# Fitting an antibody Fv to Group-specific protein

The binder, an antibody Fv, covers a mixed surface of Group-specific protein: a strand with exposed backbone, a short helix carrying a glutamate, and a stretch of helix and loop rich in aromatic residues and lysines.

Target sequence: MKVEIKVTFEYVDITRLGDIEQCSKPKTVRIQFDLTKEGSFLSGSFSIPFDEYKEMKYEDLINRIHEKTS

Starting binder: VH: QVQLVQSGAEVKKPGASVKVSCKAFGYTFTSDLIHWVRQAPGQGLEWVGWINPYNGKTNYAQKFQGRVTMTRDTSISTAYMELSRLRSDDTAVYYCARFDIVEPQDDIWGQGTMVTVSS VL: DIQMTQSPSSVSASVGDRVTIACRASESIYMGLNWYQQRPGKAPQLLIYAGFVLQSGVPSRFSGSGSGTDFTLTINSLQPEDFATYYCQQFLSSRFTFGGGTKLEIK

Predicted structure:
Amino acid sequence: MKVEIKVTFEYVDITRLGDIEQCSKPKTVRIQFDLTKEGSFLSGSFSIPFDEYKEMKYEDLINRIHEKTS
Amino acid sequence: QVQLVQSGAEVKKPGASVKVSCKAFGYTFTSDLIHWVRQAPGQGLEWVGWINPYNGKTNYAQKFQGRVTMTRDTSISTAYMELSRLRSDDTAVYYCARFDIVEPQDDIWGQGTMVTVSS
Amino acid sequence: DIQMTQSPSSVSASVGDRVTIACRASESIYMGLNWYQQRPGKAPQLLIYAGFVLQSGVPSRFSGSGSGTDFTLTINSLQPEDFATYYCQQFLSSRFTFGGGTKLEIK
Repeated sequence: MKVEIKVTFEYVDITRLGDIEQCSKPKTVRIQFDLTKEGSFLSGSFSIPFDEYKEMKYEDLINRIHEKTS
Repeated sequence: QVQLVQSGAEVKKPGASVKVSCKAFGYTFTSDLIHWVRQAPGQGLEWVGWINPYNGKTNYAQKFQGRVTMTRDTSISTAYMELSRLRSDDTAVYYCARFDIVEPQDDIWGQGTMVTVSS
Repeated sequence: DIQMTQSPSSVSASVGDRVTIACRASESIYMGLNWYQQRPGKAPQLLIYAGFVLQSGVPSRFSGSGSGTDFTLTINSLQPEDFATYYCQQFLSSRFTFGGGTKLEIK
């Protein structure tokens, strides 16, 4: 089983057009994933609150992806 | 293919200036900051500053304020870093890099430009 | 500016060992931390981003942990190709700062 993950930090109060000098804490984290399992391919995305993300580790993300795809 | 391609190595004397170029390929040049990072031989990575290619705004590390000028030419998707009043401790590899604080996995580094400052 | 303090500055270890590298920020950077691997003569390569997420192609023996101010890079079962210099880097502020580096050497 292979999982590819891309993480996007979503800020509420920041300008993205290259005018960013300092950021506040992100509000949410969007997780994009590609999952290859027994010859099947699945992709998707979900968002989690940053306060939850900051308490996680890689295994927790993997487990979350498995929960959402089962 | 997304990449940053830098100008070739430079040899300079103390007191001179050097201008390093960084040409972007395969993405919208004006969409992200271009950072400059240097590394002296056997030393760590040191942030020099950034330029916003869209509007030309710059932000420099305090150490380089007054000696560094970053510019860009959007018509050829190229950023420049000029360092003046060179001294021997400016000898380093100078990298340009695109970083995205929103999507941090999407960083791109140039190949580096060796600048040697010697008498 | 946000200072990044990396320890140790060097580690001598053998193939198969487990190594931990620490990085501390002078103020909370939440999960805005990257780890880079640099081999001699090469540009830095992104290894781990956003605190703990492995970059594509990075072996699972590498892991990142921590949040806020205290972060750790762990390498389980060192391989010959892992002997390199490792840097932490904060990206919370666009005024980037790097740790001083940790050189991992063969014992």

All structures and binding effects described here are predicted rather than measured. H: and L: mark the binder's heavy and light chains, and unprefixed residues belong to the target. Numbering runs sequentially along each chain. Each mutant is compared with its parent, the best design so far.

## 1. L:Y30R

L:Y30, in CDR-L1, rests against K25 and F50. What happens when arginine takes its place?

The mutant ranks worse, and the parent stays. The arginine cannot be placed reliably, but trading a ring for a positive charge beside K25 is probably unfavorable.

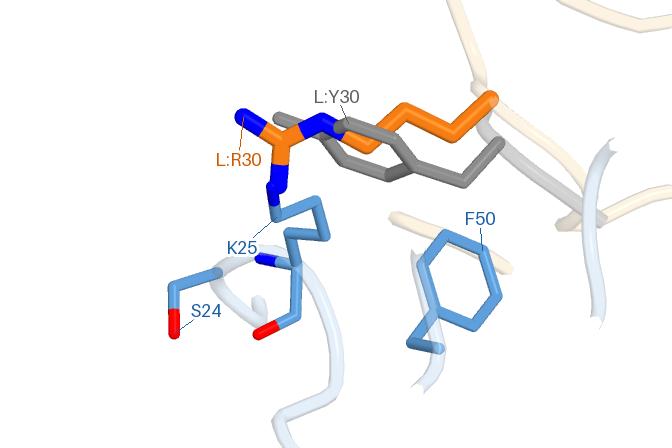
L:Y30R is laid onto the parent's pose, with the old side chain gray, the new one orange, and target residues S24, K25 and F50 blue. Here and below, any dashes link polar atoms that lie close in one sampled model; the description keeps to bonds found in a majority of the models.

## 2. H:E103D

H:E103, in CDR-H3, touches K6 and T8 on the strand and forms a salt bridge with K6. Does shortening it matter?

The ranking is essentially unchanged, so glutamate stays. Aspartate's position is uncertain, though keeping the negative charge may be enough.

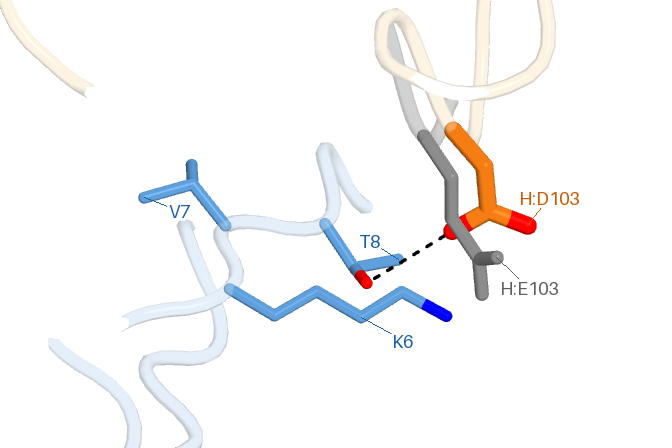
H:E103D is shown with K6, V7 and T8.

## 3. L:A50Y

L:A50, in CDR-L2, lies against F9, and its backbone hydrogen-bonds to Y53. How does tyrosine fare here?

It is predicted to impair binding. No dependable geometry emerges, but there may be too little room for another ring between these aromatics.

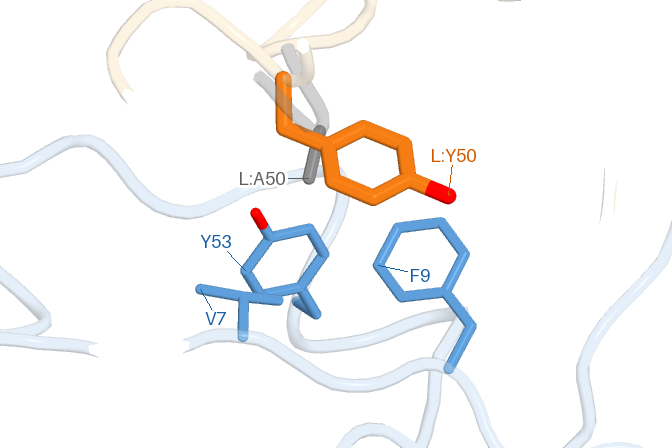
L:A50Y appears beside V7, F9 and Y53.

## 4. L:A50I

What if the same alanine, next to F9 and Y53, becomes isoleucine?

This mutant also ranks worse, and alanine is retained. The new contacts are unclear, but setbacks with two differently shaped larger residues suggest a tight space.

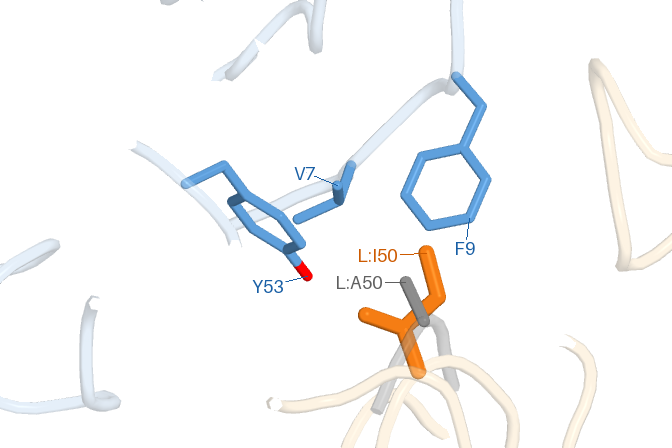
L:A50I is drawn with V7, F9 and Y53.

## 5. L:Y30W

How does tryptophan compare with L:Y30 as a partner for K25 and F50?

It ranks better, and this mutant becomes the parent. L:W30 keeps both contacts and adds K54, probably because the broad indole can cover F50 and the hydrocarbon stems of both lysines. Elsewhere, H:L33 gains contact with I20, and H:Y54 with L17 and G18.

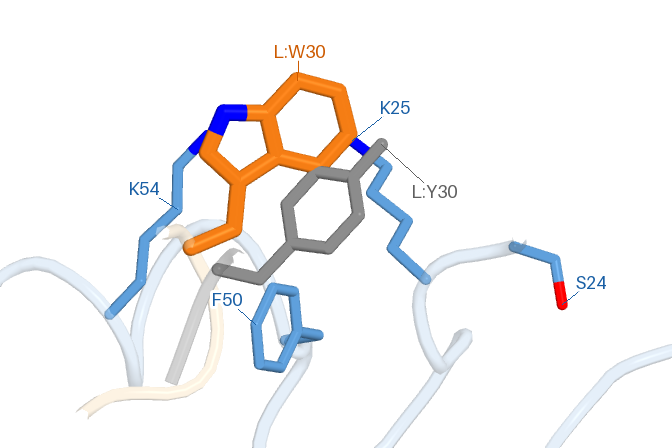
L:Y30W is shown among S24, K25, F50 and K54.

## 6. L:W30F

L:W30 now spans K25, F50 and K54. What does phenylalanine do in its place?

The mutant ranks far worse, so tryptophan stays. Where the new ring sits is uncertain. Aromatic character alone seems insufficient, and the indole's size or polar NH may matter.

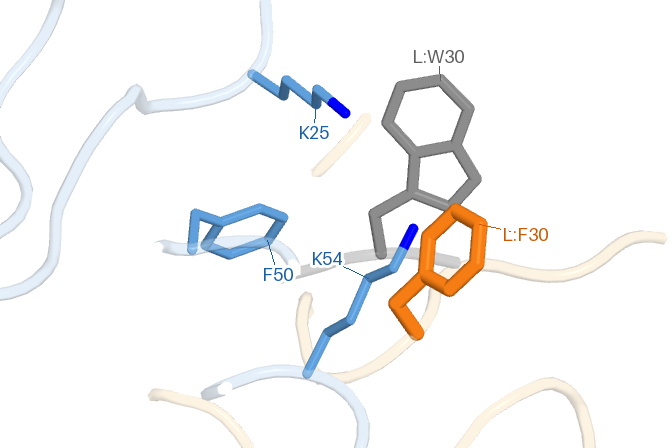
L:W30F is overlaid on the parent's pose near K25, F50 and K54.

## 7. H:D32Y + H:V102Q

H:D32, in CDR-H1, only grazes I20. H:V102, in CDR-H3, touches Y11 and shares a backbone hydrogen bond with F9. What follows from changing both?

The pair is predicted to improve binding and is carried forward. H:Y32 just brushes L17, while H:Q102 preserves valine's contacts. H:L33 trades E21 for L17, H:Y54 leaves L17, and H:N52 loses a hydrogen bond to E21. These shifts do not explain the gain, and neither mutation can be credited alone.

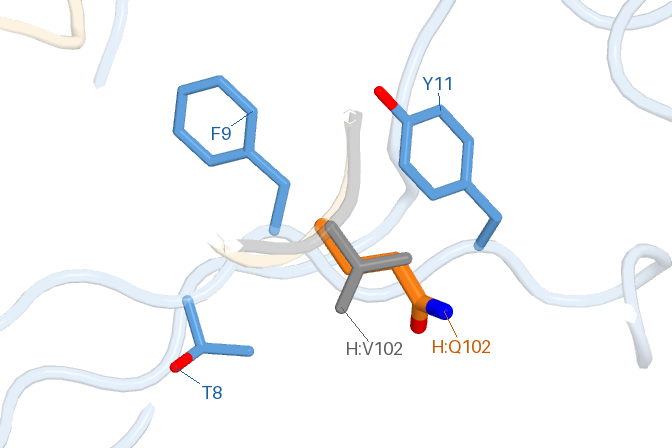
H:V102Q is pictured with T8, F9 and Y11.

## 8. H:I101W

H:I101, in CDR-H3, nestles against Y11 and I20. What is the effect of a larger hydrophobic residue?

Tryptophan ranks worse and is dropped. It reaches the same two residues, so its bulk may strain the fit without adding a partner.

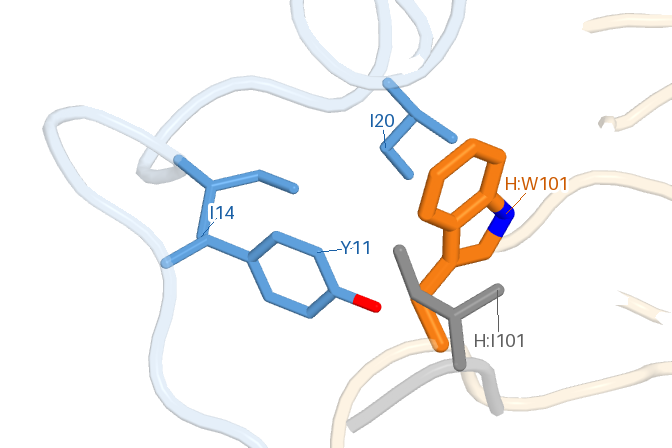
H:I101W appears with Y11, I14 and I20.

## 9. L:F52V

L:F52, in CDR-L2, lies among Y53, M56, K57, Y58 and L61. How does valine suit this patch?

The change is predicted to impair binding. Valine only skims Y53, Y58 and L61, and is probably too short to fill the space the ring occupied.

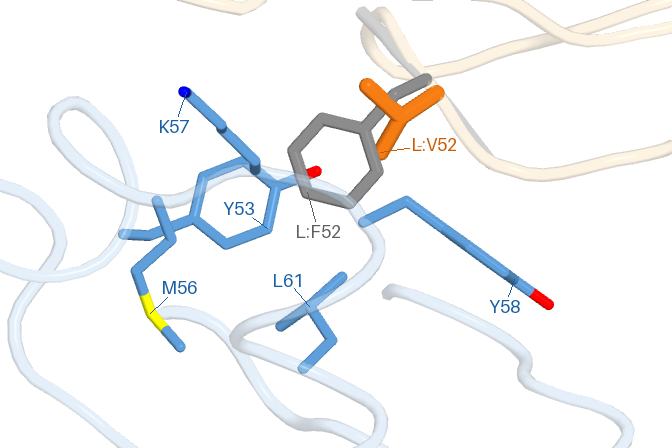
L:F52V is shown with Y53, M56, K57, Y58 and L61.

## 10. H:L33T

H:L33, in CDR-H1, leans on L17 in the short helix. What if it becomes the smaller, more polar threonine?

The mutant ranks worse. Threonine makes no lasting target contact, while H:I101 loses its packing against I20 and L:Y49 against V7. Leucine's nonpolar reach may help seat the binder.

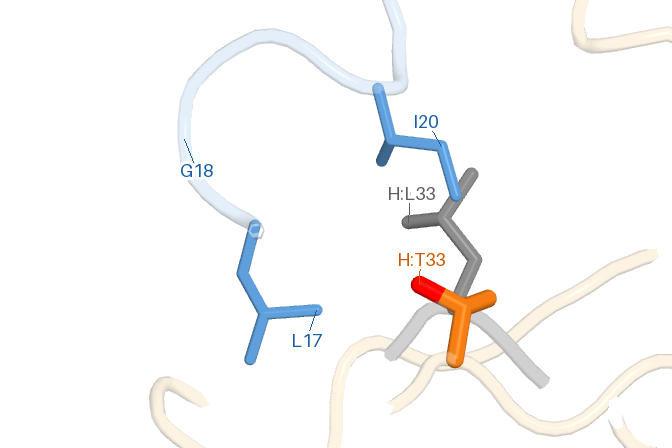
H:L33T is drawn beside L17, G18 and I20.

## 11. L:M31Y

L:M31, in CDR-L1, lies along Y53 and K54. How does tyrosine perform there?

It ranks worse. Yet it keeps both contacts and hydrogen-bonds to the backbone of M56, and H:P104 now touches F9. The contacts leave the result unexplained, though flexible methionine may fit with less strain.

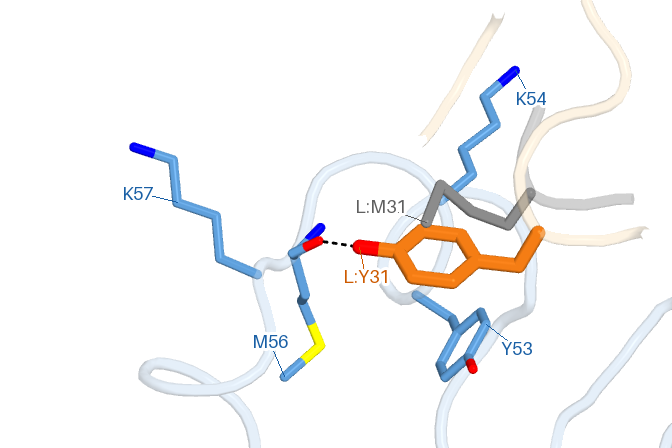
L:M31Y appears with Y53, K54, M56 and K57.

## 12. L:F52S

What happens when serine replaces L:F52 against Y53, M56, K57, Y58 and L61?

Serine is predicted to impair binding. Only a faint contact with Y58 survives, and L:A50 loses its backbone hydrogen bond to Y53. A small polar residue probably leaves this largely hydrophobic patch uncovered.

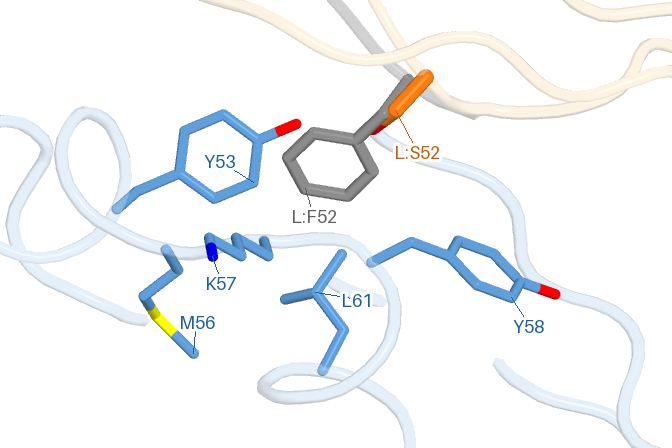
L:F52S is pictured with Y53, M56, K57, Y58 and L61.

## 13. L:F52L

How does leucine compare with L:F52 on that same patch?

It ranks worse, leaving phenylalanine in place. Leucine reaches Y53, K57, Y58 and L61 but misses M56. Hydrogen bonds appear from H:I101 to Y11 and from L:S67 to K54, and that of L:Y49 moves from V7 to I5. Taken with valine and serine, this suggests that the patch prefers a large, flat ring.

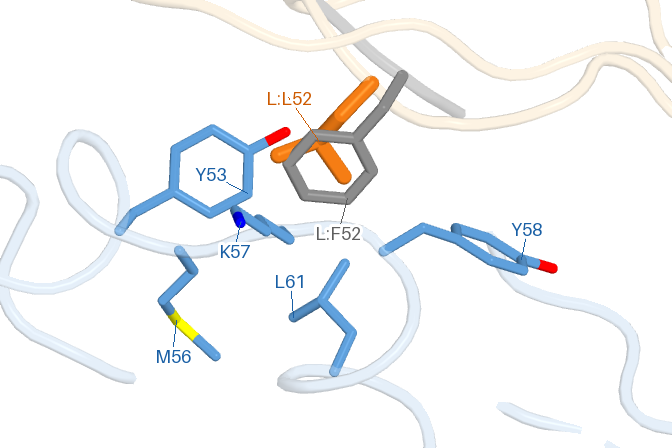
L:F52L is shown among Y53, M56, K57, Y58 and L61.

## 14. L:Y49N

The framework residue L:Y49 presses against V7 and hydrogen-bonds to its backbone. What does asparagine, another hydrogen-bond donor, do here?

The mutant ranks worse. Asparagine has no persistent target contact, probably because it is too short. Nearby, L:M31 loses K54, L:F52 loses K57, and L:A50 loses its hydrogen bond to Y53, although H:P104 gains F9.

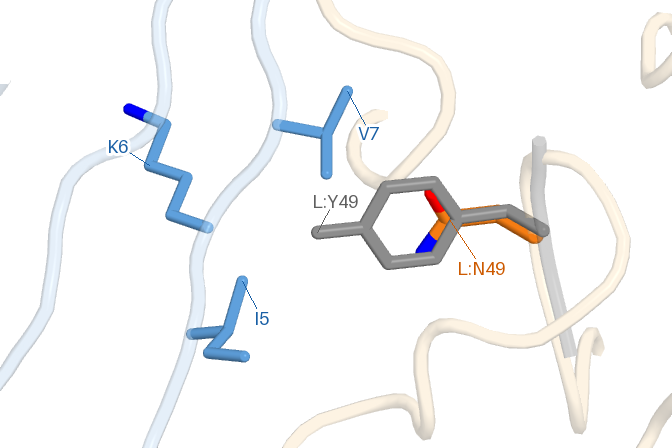
L:Y49N is drawn with I5, K6 and V7.

## 15. H:W50Y

H:W50, in CDR-H2, rests against E21. What comes of exchanging it for tyrosine?

The two rank about equally, and the parent is kept. Tyrosine hydrogen-bonds to E21, which may offset the lost packing.

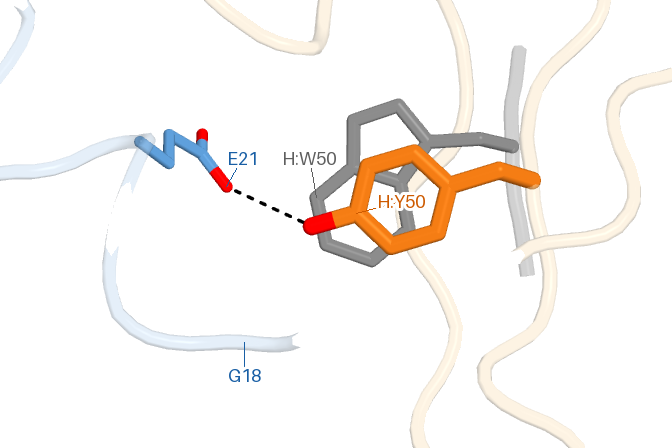
H:W50Y appears beside G18 and E21.

## 16. L:G32L

L:G32, in CDR-L1, has no consistent contact with the target. What happens when it gains a leucine side chain?

The mutation is predicted to improve binding and is kept. Leucine meets F9, P26 and F50, apparently filling a hydrophobic gap. H:P104 also gains packing against F9 and L:A50 against Y53, while H:E103 loses T8.

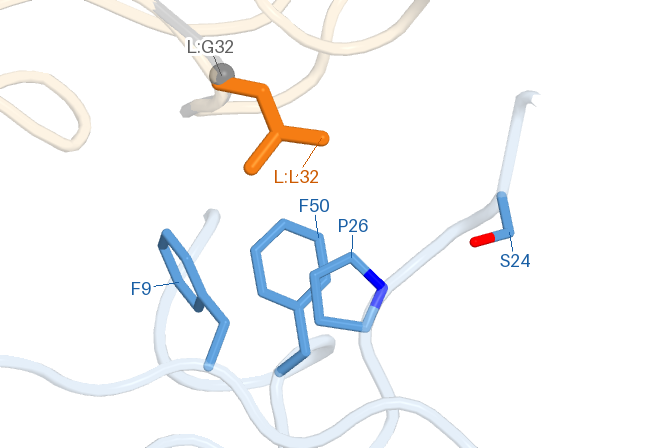
L:G32L is shown with F9, S24, P26 and F50.

## The resulting design

The best design carries L:Y30W + H:D32Y + H:V102Q + L:G32L. It ranks far better than the start, and its interface is predicted with moderate confidence.

Final binder: VH: QVQLVQSGAEVKKPGASVKVSCKAFGYTFTSYLIHWVRQAPGQGLEWVGWINPYNGKTNYAQKFQGRVTMTRDTSISTAYMELSRLRSDDTAVYYCARFDIQEPQDDIWGQGTMVTVSS VL: DIQMTQSPSSVSASVGDRVTIACRASESIWMLLNWYQQRPGKAPQLLIYAGFVLQSGVPSRFSGSGSGTDFTLTINSLQPEDFATYYCQQFLSSRFTFGGGTKLEIK

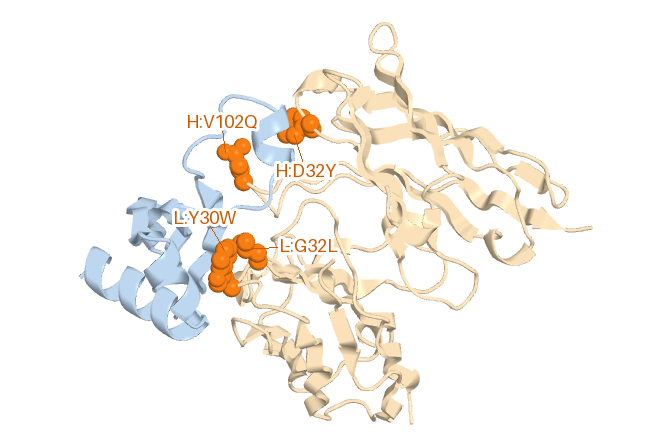
The whole final complex shows the target in pale blue, the binder in pale orange, and side chains that differ from the start as orange spheres.

## What this target wants from a binder

Over the target's aromatic face, the predictions favor closely fitted hydrophobic residues: broad L:W30 across K25, F50 and K54, aliphatic L:L32 against F9, P26 and F50, and aromatic L:F52 among Y53, Y58 and L61. Beside them, small L:A50 and flexible L:M31 are preferred to the larger residues tried.

Along the strand, the modelled interface uses hydrogen bonds to the target backbone from L:Y49 and the main chain of H:Q102, plus an acid at H:103 near K6. H:Q102 is supported only in combination with H:Y32. At the short helix, the predictions favor aliphatic H:L33 and H:I101, while E21 pairs with H:K57 and accepts either tryptophan or tyrosine at H:50.

They disfavor arginine or phenylalanine at L:30, smaller residues at L:49, L:52 and H:33, and added bulk at L:31, L:50 and H:101.